Client: What surface of the target does this nanobody cover?

Consultant: The site of interest is a patch of helices, loops and a short stretch of strand on Arabidopsis thaliana BCAT1, a mitochondrial branched-chain amino acid aminotransferase. All structures and outcomes here are computed, not measured.

Client: The target sequence is: KIWGFRMHGTKAAASVVEEHVSGAEREDEEYADVDWDNLGFSLVRTDFMFATKSCRDGNFEQGYLSRYGNIELNPAAGILNYGQGLIEGMKAYRGEDGRVLLFRPELNAMRMKIGAERMCMHSPSVHQFIEGVKQTVLANRRWVPPPGKGSLYLRPLLFGSGASLGVAAASEYTFLVFGSPVQNYFKEGTAALNLYVEEVIPRAYLGGTGGVKAISNYGPVLEVMRRAKSRGFSDVLYLDADTGKNIEEVSAANIFLVKGNTIVTPATSGTILGGITRKSIIEIALDLGYKVEERSVPVEELKEAEEVFCTGTAAGVASVGSITFKNTRTEYKVGDGIVTQQLRSILVGIQTGSIQDTKDWVLQIA

The starting nanobody, numbered sequentially rather than by an antibody scheme, is: EVQLLESGGGEVQPGGSLRLSCAASGFTFSYYDISWYRQAPGKQREWVSTIYSGGYTNYAESVKGRFTISRDNAKNTLYLQMSSLRAEDTAVYYCAKWGEYLGFDYWGQGTLVTVKP

Modelled complex:
């Protein structure tokens, strides 16, 4: 008789066992005691996080708020042993009129659901995802920066918390949402990025997980990024694994080229994350009368571009000042009066409520 | 499972009009960008038009001003209104759902449009 695995006597792989907070503590301050003028993209612990877990049938419980704190995991949790986990990234904005706004949160919810299918995970419904995010923002309302001083970055997080020694899908899943006030994703702040083209190590390949926001995608980029940064670059620009000839994306952002009245971005055909900012910028550009091409983009085309920019929830719309490929440095237009700035201004205006939202992209939560 | 079913093809004289439909099922239609493609005999499949989930539209230069893409999210249906048809528009027309992360294209079986000279 083999010493049996004790499935019933084992603690849950992840638990958030925290005191529930009365409403009085959350109501007393309009703003937390933060130096809003020196905010970067480093973790600032907020008051609360949202947590829920899957039931026996794969459905998620209603969930609850707890104080921000550590989580407890079984050593055999699927996330720890097999990397079964997904992240999302989204922001809450405070408008000049005092509203608190989310931008296209249903797209984040659906992206997590689709990623969960790829990773053989149960996921919260779109409604549960959005409700968890709303509760997190409302409970942390004092941590949403004043207008013009940044945003509350939100990290929905889904992972296999059930214990298993075999390579198998976890028996239990945990969904968490936490936030941190942020401003500058890159150390360059609002200055232009300088990218290095990585020719040897691809970010993704067909059949892998590069098209979903899997946690396991991000460990492998660390060495490549470290090497580029040690040489003074902001990040790397990856090429496709199949040919090594077409640009794909940077480590955590999509890329666009501006060529006159045409805006070009690599197509999302399974190896490029379908960015929500990318999607939104395409739609804004079309409304403004630009031609938009979503296609394979040969790396040599970088020399033909007038402007280059990156998009992501964390980075927003970030200008690229230069790209270095095979020891050749190409420089791009930056600053005011360029297409990149026009697109950035419109996107931010919609997100913060200063530009009318004619497409029902903004969800007001306060 | 994702299913796309085109209809509305047929024969038409030059300068005529047709309206193609694509009935979709097996996914949350309103969240996805949906496209029309076409393939003429002996040629590669070419992009015709895309309607984005946010409501914006984009067209290939060869059809701009003559074709109109639209969607009805309540009926899970994509449309292509074709007018001022030309002989070079003769092709099998496909609707396609592009998955941003799956690496798969989902295609219908196609509907034939023939513009007689």
């Amino acid at each position: 008789k083999i010493w049996g695995f004790r499935m019933h006597g084992t603690k849950a792989a992840a638990s958030v066992v925290e005191e529930h907070v009365s409403g009085a503590e959350r109501e007393d301050e309009e703003y937390a005691d933060v130096d809003w003028d020196n905010l970067g993209f480093s973790l600032v612990r907020t008051d609360f996080m949202f947590a829920t877990k899957s039931c026996r049938d794969g459905n998620f419980e209603q969930g609850y708020l707890s104080r921000y704190g550590n989580i407890e995991l079984n050593p055999a949790a699927g996330i720890l042993n097999y990397g079964q986990g997904l992240i999302e990234g989204m922001k809450a904005y405070r408008g000049e009129d005092g509203r608190v706004l989310l931008f296209r949160p249903e797209l984040n919810a659906m992206r997590m659901k689709i990623g969960a299918e790829r990773m053989c995970m149960h996921s919260p419904s779109v409604h549960q995802f959005i409700e968890g995010v709303k509760q997190t923002v409302l409970a942390n309302r004092r941590w949403v920066p004043p207008p013009g001083k940044g945003s509350l970055y939100l990290r929905p997080l889904l992972f296999g918390s059930g214990a298993s020694l075999g390579v198998a899908a976890a028996s239990e899943y945990t969904f968490l949402v936490f936030g941190s006030p942020v401003q500058n994703y890159f150390k360059e702040g609002t200055a232009a990025l300088n990218l290095y083209v990585e020719e040897v190590i691809p970010r993704a390949y067909l059949g892998g997980t590069g098209g979903v926001k899997a946690i396991s995608n991000y460990g492998p980029v660390l060495e490549v990024m470290r090497r580029a940064k040690s040489r003074g670059f902001s990040d790397v620009l990856y090429l496709d694994a199949d040919t090594g000839k077409n640009i794909e994306e940077v480590s955590a952002a999509n890329i666009f080229l501006v060529k006159g009245n045409t805006i070009v971005t690599p197509a999302t055909s399974g190896t490029i994350l379908g960015g929500i900012t990318r999607k939104s910028i395409i739609e804004i550009a079309l409304d403004l009368g630009y031609k938009v091409e979503e296609r394979s983009v040969p790396v040599e085309e970088l020399k033909e571009a007038e402007e280059v920019f990156c998009t992501g929830t964390a980075a927003g719309v970030a200008s690229v000042g230069s790209i270095t490929f095979k020891n050749t440095r190409t420089e791009y237009k930056v600053g005011d009066g360029i297409v990149t700035q026009q697109l950035r201004s419109i996107l931010v205006g919609i997100q913060t409520g200063s530009i009318q939202d004619t497409k029902d992209w903004v969800l007001q939560i306060a | 499972e994702v299913q796309l079913l085109e209809s509305g093809g047929g024969e038409v004289q030059p300068g005529g009009s047709l309206r193609l439909s694509c009935a979709a099922s097996g996914f949350t239609f309103s969240y996805y960008d949906i496209s029309w493609y076409r393939q003429a005999p002996g040629k590669q499949r070419e992009w015709v038009s895309t309607i984005y989930s946010g409501g914006y539209t984009n067209y290939a230069e060869s059809v701009k001003g003559r074709f109109t893409i639209s969607r009805d999210n309540a009926k899970n249906t994509l449309y292509l209104q074709m007018s001022s048809l030309r002989a070079e528009d003769t092709a099998v027309y496909y609707c396609a759902k592009w998955g941003e992360y799956l690496g798969f294209d989902y295609w219908g079986q196609g509907t034939l449009v023939t513009v007689k000279p």

Round 1 makes G99Y, Y101S and L102W in CDR3. What happens?

Consultant: The prediction is equally poor. The starting design has no reliable placement on the target, and rearranging the aromatic side chains of this loop does not supply one. The start remains the working design.

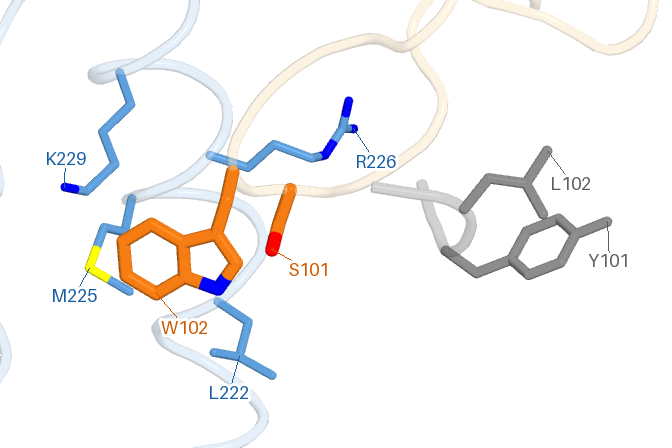
Y101S and L102W near target L222, M225, R226 and K229, with the old binder overlaid on the new pose, old side chains gray, new ones orange and target residues blue. Only one of the repeated predictions is pictured each time, with dashes for its possible hydrogen bonds; only those that persist from model to model count as bonds in the text.

Client: Round 2 pairs Y56K in CDR2 with Y101M.

Consultant: Predicted binding is no better. Trading two tyrosines for a positive lysine and a flexible methionine leaves the placement uncertain, so neither is kept.

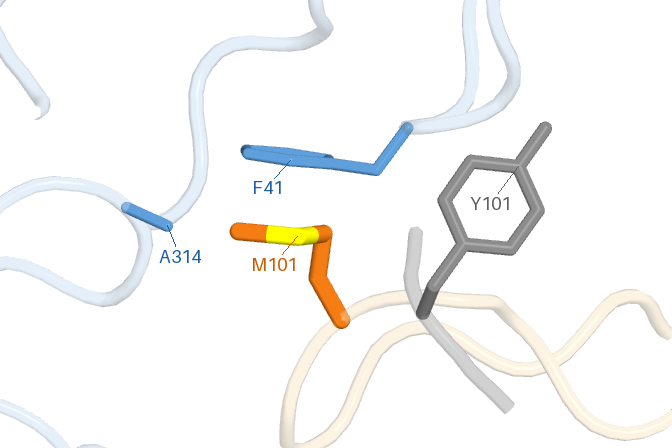
Y101M near target F41 and A314, with the old binder overlaid on the new pose.

Client: What about G103L in CDR3, in round 3?

Consultant: It fares as poorly as the start in the prediction. Leucine adds hydrophobic bulk to the loop, but no dependable interface appears, and the glycine stays.

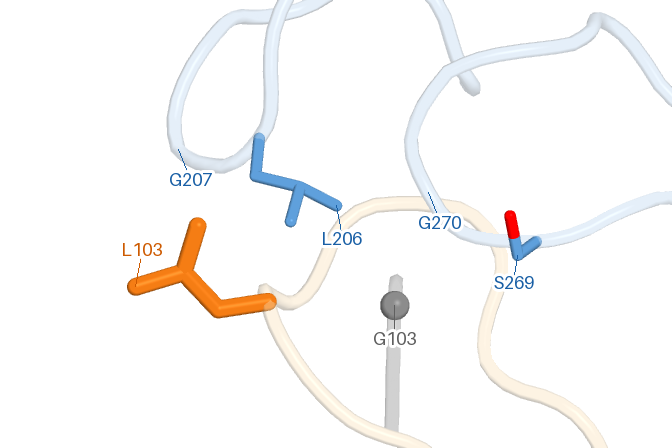
G103L with target L206, G207, S269 and G270.

Client: Round 4 combines Y56S, G99Y, Y101S and L102W.

Consultant: This is predicted to improve binding greatly and becomes the working design. The nanobody now has a defined position. Its S56 hydrogen-bonds to target E283, D287 and K359 and rests against L286. In CDR3, Y99 hydrogen-bonds to target E117, W102 lies against target R118, and S101 makes only glancing contact.

Round 1 has the same CDR3 edits, so Y56S makes the difference in this background. Serine probably lets CDR2 approach the target helix more closely than tyrosine does. Whether it would suffice alone is unknown.

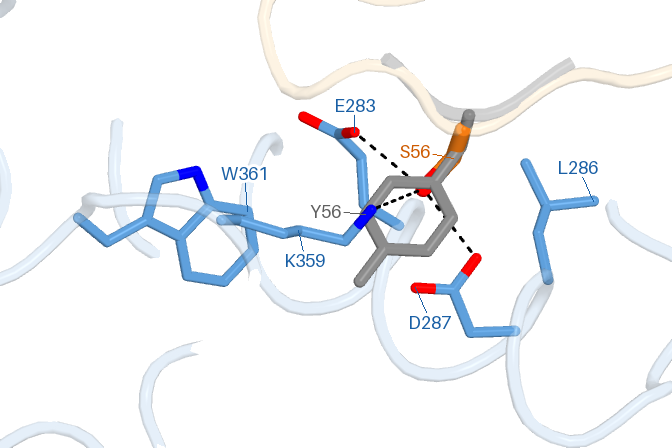
Y56S with target E283, L286, D287, K359 and W361.

Client: Round 5 tries S56R, N58L, E100Y and S101I.

Consultant: The set comes out far behind in the prediction and is dropped. The defined placement is lost, and with it the S56 hydrogen bonds, the bond from binder N58 to the backbone of target V292, and the salt bridge from binder E100 to target K279. Bulkier or greasier replacements plausibly disrupt these polar contacts, but no single edit can be blamed.

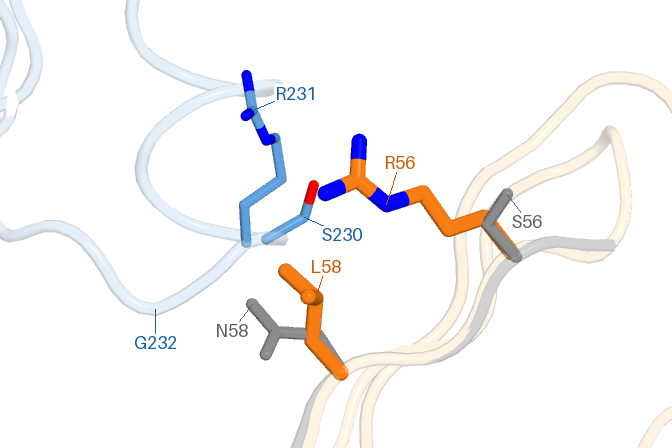
S56R and N58L near target S230, R231 and G232, with the old binder overlaid on the new pose.

Client: And Y31W, Y52V, S56K and G103T in round 6?

Consultant: Predicted binding is about level, and the working design stays. The nanobody sits differently, however. Binder Y31 in CDR1 lies against target E106 and M110, and Y52 in CDR2 against target I282, E283 and L286. In the variant, W31 and K56 have no lasting partners, while V52 and T103 only graze another patch, around target R226 and K229. These sparse contacts do not explain the tie.

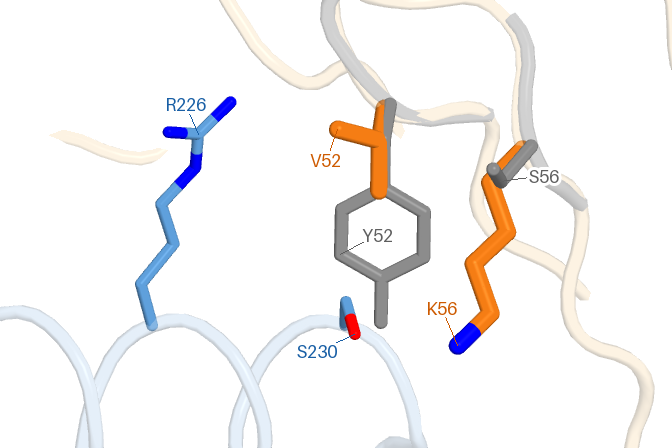
Y52V and S56K near target R226 and S230, with the old binder overlaid on the new pose.

Client: Round 7 changes CDR3 with K97A, W98S, E100D, G103S and Y106H.

Consultant: Together they are expected to help, and all are carried forward. The shorter D100 gives up the glutamate's salt bridge to target K279 and hydrogen bond to T268, and the other new residues make no persistent contact. The nanobody shifts, though: its Y99 leaves target E117 to nestle against L107 and bond to that residue's backbone, while S56 adds a bond to the backbone of target E283. Smaller side chains may let the loop settle better, but the credit belongs to the group.

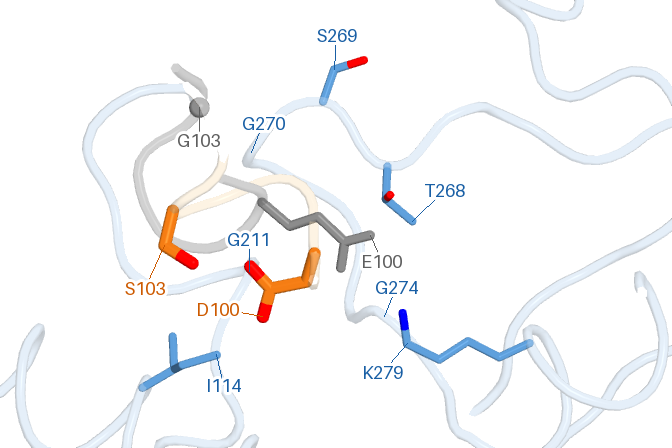
E100D and G103S with target T268, S269, G270, G274 and K279.

Client: How do S56T, S98G and S103R fare in round 8?

Consultant: They are predicted to impair binding and are discarded. Binder T56 keeps most of the serine's hydrogen bonds but loses the one to the backbone of target E283. G98 makes no stable contact, and R103 just brushes target I114. Threonine's extra methyl may crowd a close fit, although the arginine could also be responsible.

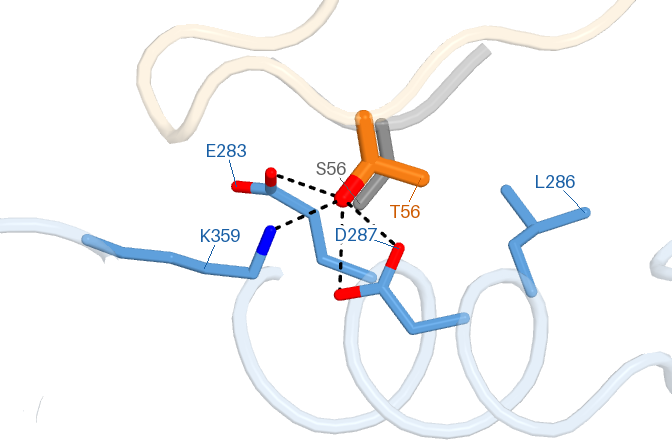
S56T with target E283, L286, D287 and K359.

Client: Round 9 brings A97T, S98G and S103Q.

Consultant: The prediction hardly moves, so the working design stands. Binder positions 97 and 98 still lack steady partners, while Q103 now leans on target G270. Elsewhere, binder Y99 trades target L107 and M110 for E117, and binder D33 comes near target E283, another negative charge. The gains and losses may cancel.

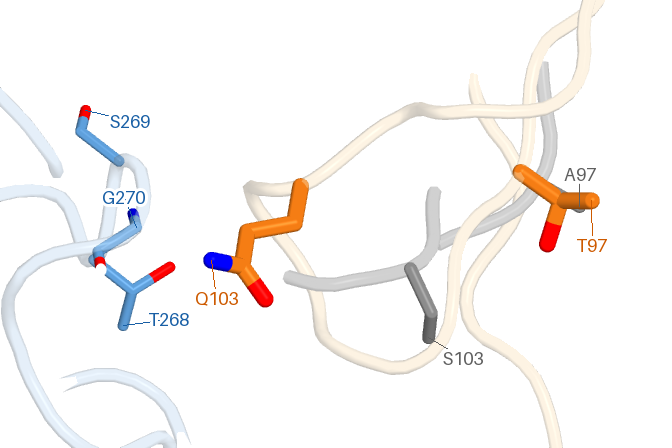
S103Q and A97T near target T268, S269 and G270, with the old binder overlaid on the new pose.

Client: What do S98G and W102Y do in round 10?

Consultant: The pair comes out ahead in the prediction and joins the working design. Where binder W102 lies against target R118 and V212, Y102 sits against target A267 and E294 and hydrogen-bonds to the E294 backbone. Binder Y99 also gains contact with target G274. G98 has no steady partner, but its flexibility may help the loop rearrange. Neither edit is tested alone.

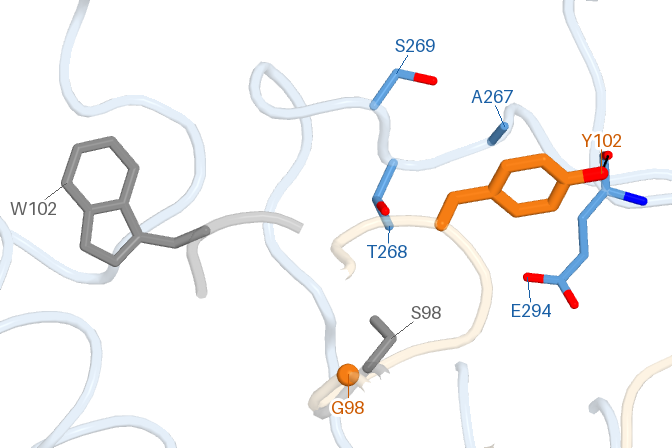
W102Y and S98G near target A267, T268, S269 and E294, with the old binder overlaid on the new pose.

Client: Round 11 has A60R in the framework, with Y102W and S103Q.

Consultant: Expected binding is essentially unchanged, and nothing is kept. Like the alanine, R60 finds no lasting partner. W102 loses target E294 but lies along A267, T268 and S269. Q103 swaps the serine's hydrogen bond to target T268 for one to the backbone of target I272. This target loop seems to accept either aromatic ring, which cautions against crediting tyrosine alone for round 10.

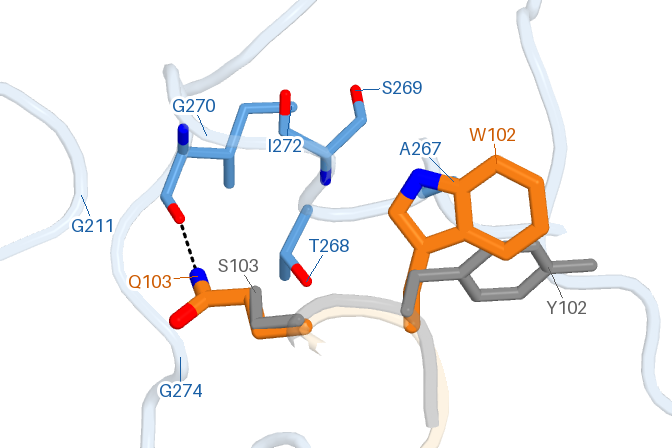
Y102W and S103Q with target A267, T268, S269 and I272.

Client: Round 12 takes T28D in CDR1, with Y102W and S103R.

Consultant: These are expected to hurt slightly and are set aside. Binder D28 only skims target M110. Positions 102 and 103 lose their hold on target A267, E294 and T268, and binder Y99 loses target G274. Since tryptophan is tolerated in round 11, the long, charged arginine is a suspect, though D28 cannot be excluded.

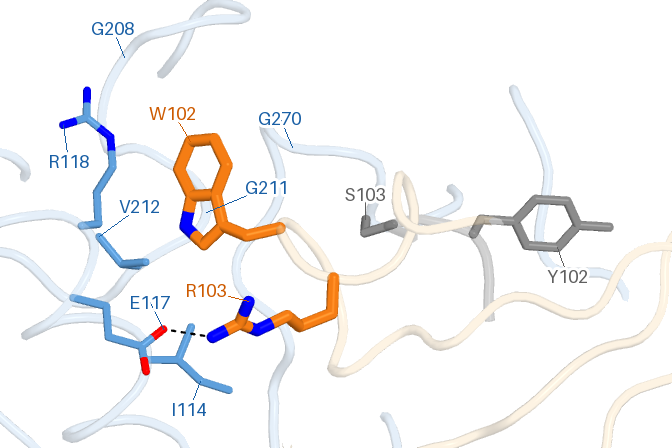
Y102W and S103R near target I114, E117, R118 and V212, with the old binder overlaid on the new pose.

Client: And S101N, Y102W and S103Q in round 13?

Consultant: The prediction is roughly a tie, leaving the working design in place. N101 keeps the serine's hydrogen bond to target E294, and W102 reproduces the tyrosine's contacts with target A267 and E294. Q103 touches target T268 only lightly, without the hydrogen bond. Similar chemistry at binder positions 101 and 102 appears to do the same job.

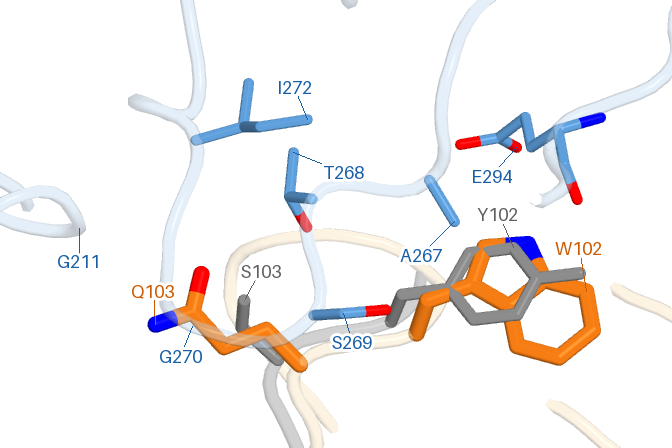
Y102W and S103Q with target A267, T268, G270 and E294.

Client: Round 14 is S103Q alone.

Consultant: It makes little predicted difference, so serine stays. Glutamine rests on target S269 instead of bonding to T268. Binder D100 picks up contacts with target G274 and K279 as binder Y99 loses them, and binder E61 loses its salt bridge to target K291. The serine's hydrogen bond therefore looks replaceable.

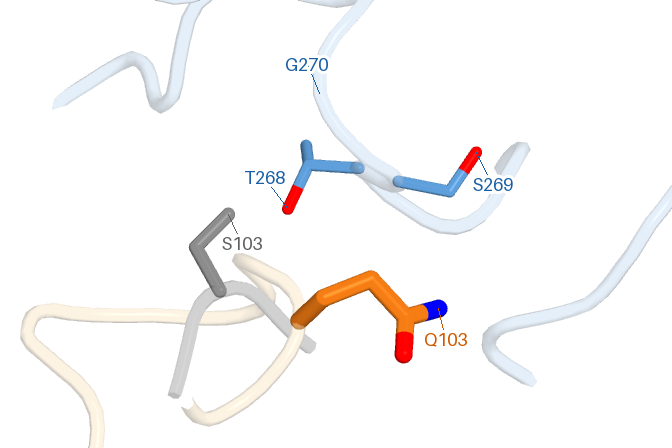
S103Q with target T268, S269 and G270.

Client: Which design is best overall?

Consultant: The working design from round 10, which is predicted to bind far better than the start. It carries Y56S, K97A, W98G, G99Y, E100D, Y101S, L102Y, G103S and Y106H.

Its sequence is: EVQLLESGGGEVQPGGSLRLSCAASGFTFSYYDISWYRQAPGKQREWVSTIYSGGSTNYAESVKGRFTISRDNAKNTLYLQMSSLRAEDTAVYYCAAGYDSYSFDHWGQGTLVTVKP

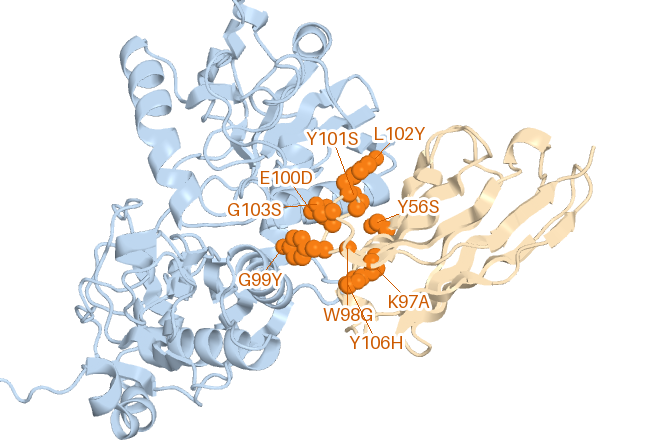
The final complex, with the target pale blue, the binder pale orange and the side chains that differ from the start as orange spheres.

Client: So what does this target want from a binder?

Consultant: Most clearly, the predictions favor a small polar side chain at binder position 56, where serine bonds to target E283, D287 and K359. Around it, the binder's aromatic Y52 covers target I282 and L286, the G54 and G55 backbones bond to target E283, and N58 reaches the backbone of target V292. Binder tyrosines 31, 32 and 99 cover the helix around target M110, while acidic D33 and E61 pair with target K279 and K291. These supporting roles are read from the modelled contacts rather than from single edits.

In CDR3, the predictions favor small residues at 97 and 98, polar ones at 100, 101 and 103 facing target T268 and E294, and an aromatic at 102 against target A267. Tyrosine or tryptophan can serve at 102, and serine or glutamine at 103. They suggest avoiding larger side chains at 56 and arginine at 103, since no variant introducing either comes out ahead, although other edits always accompany them.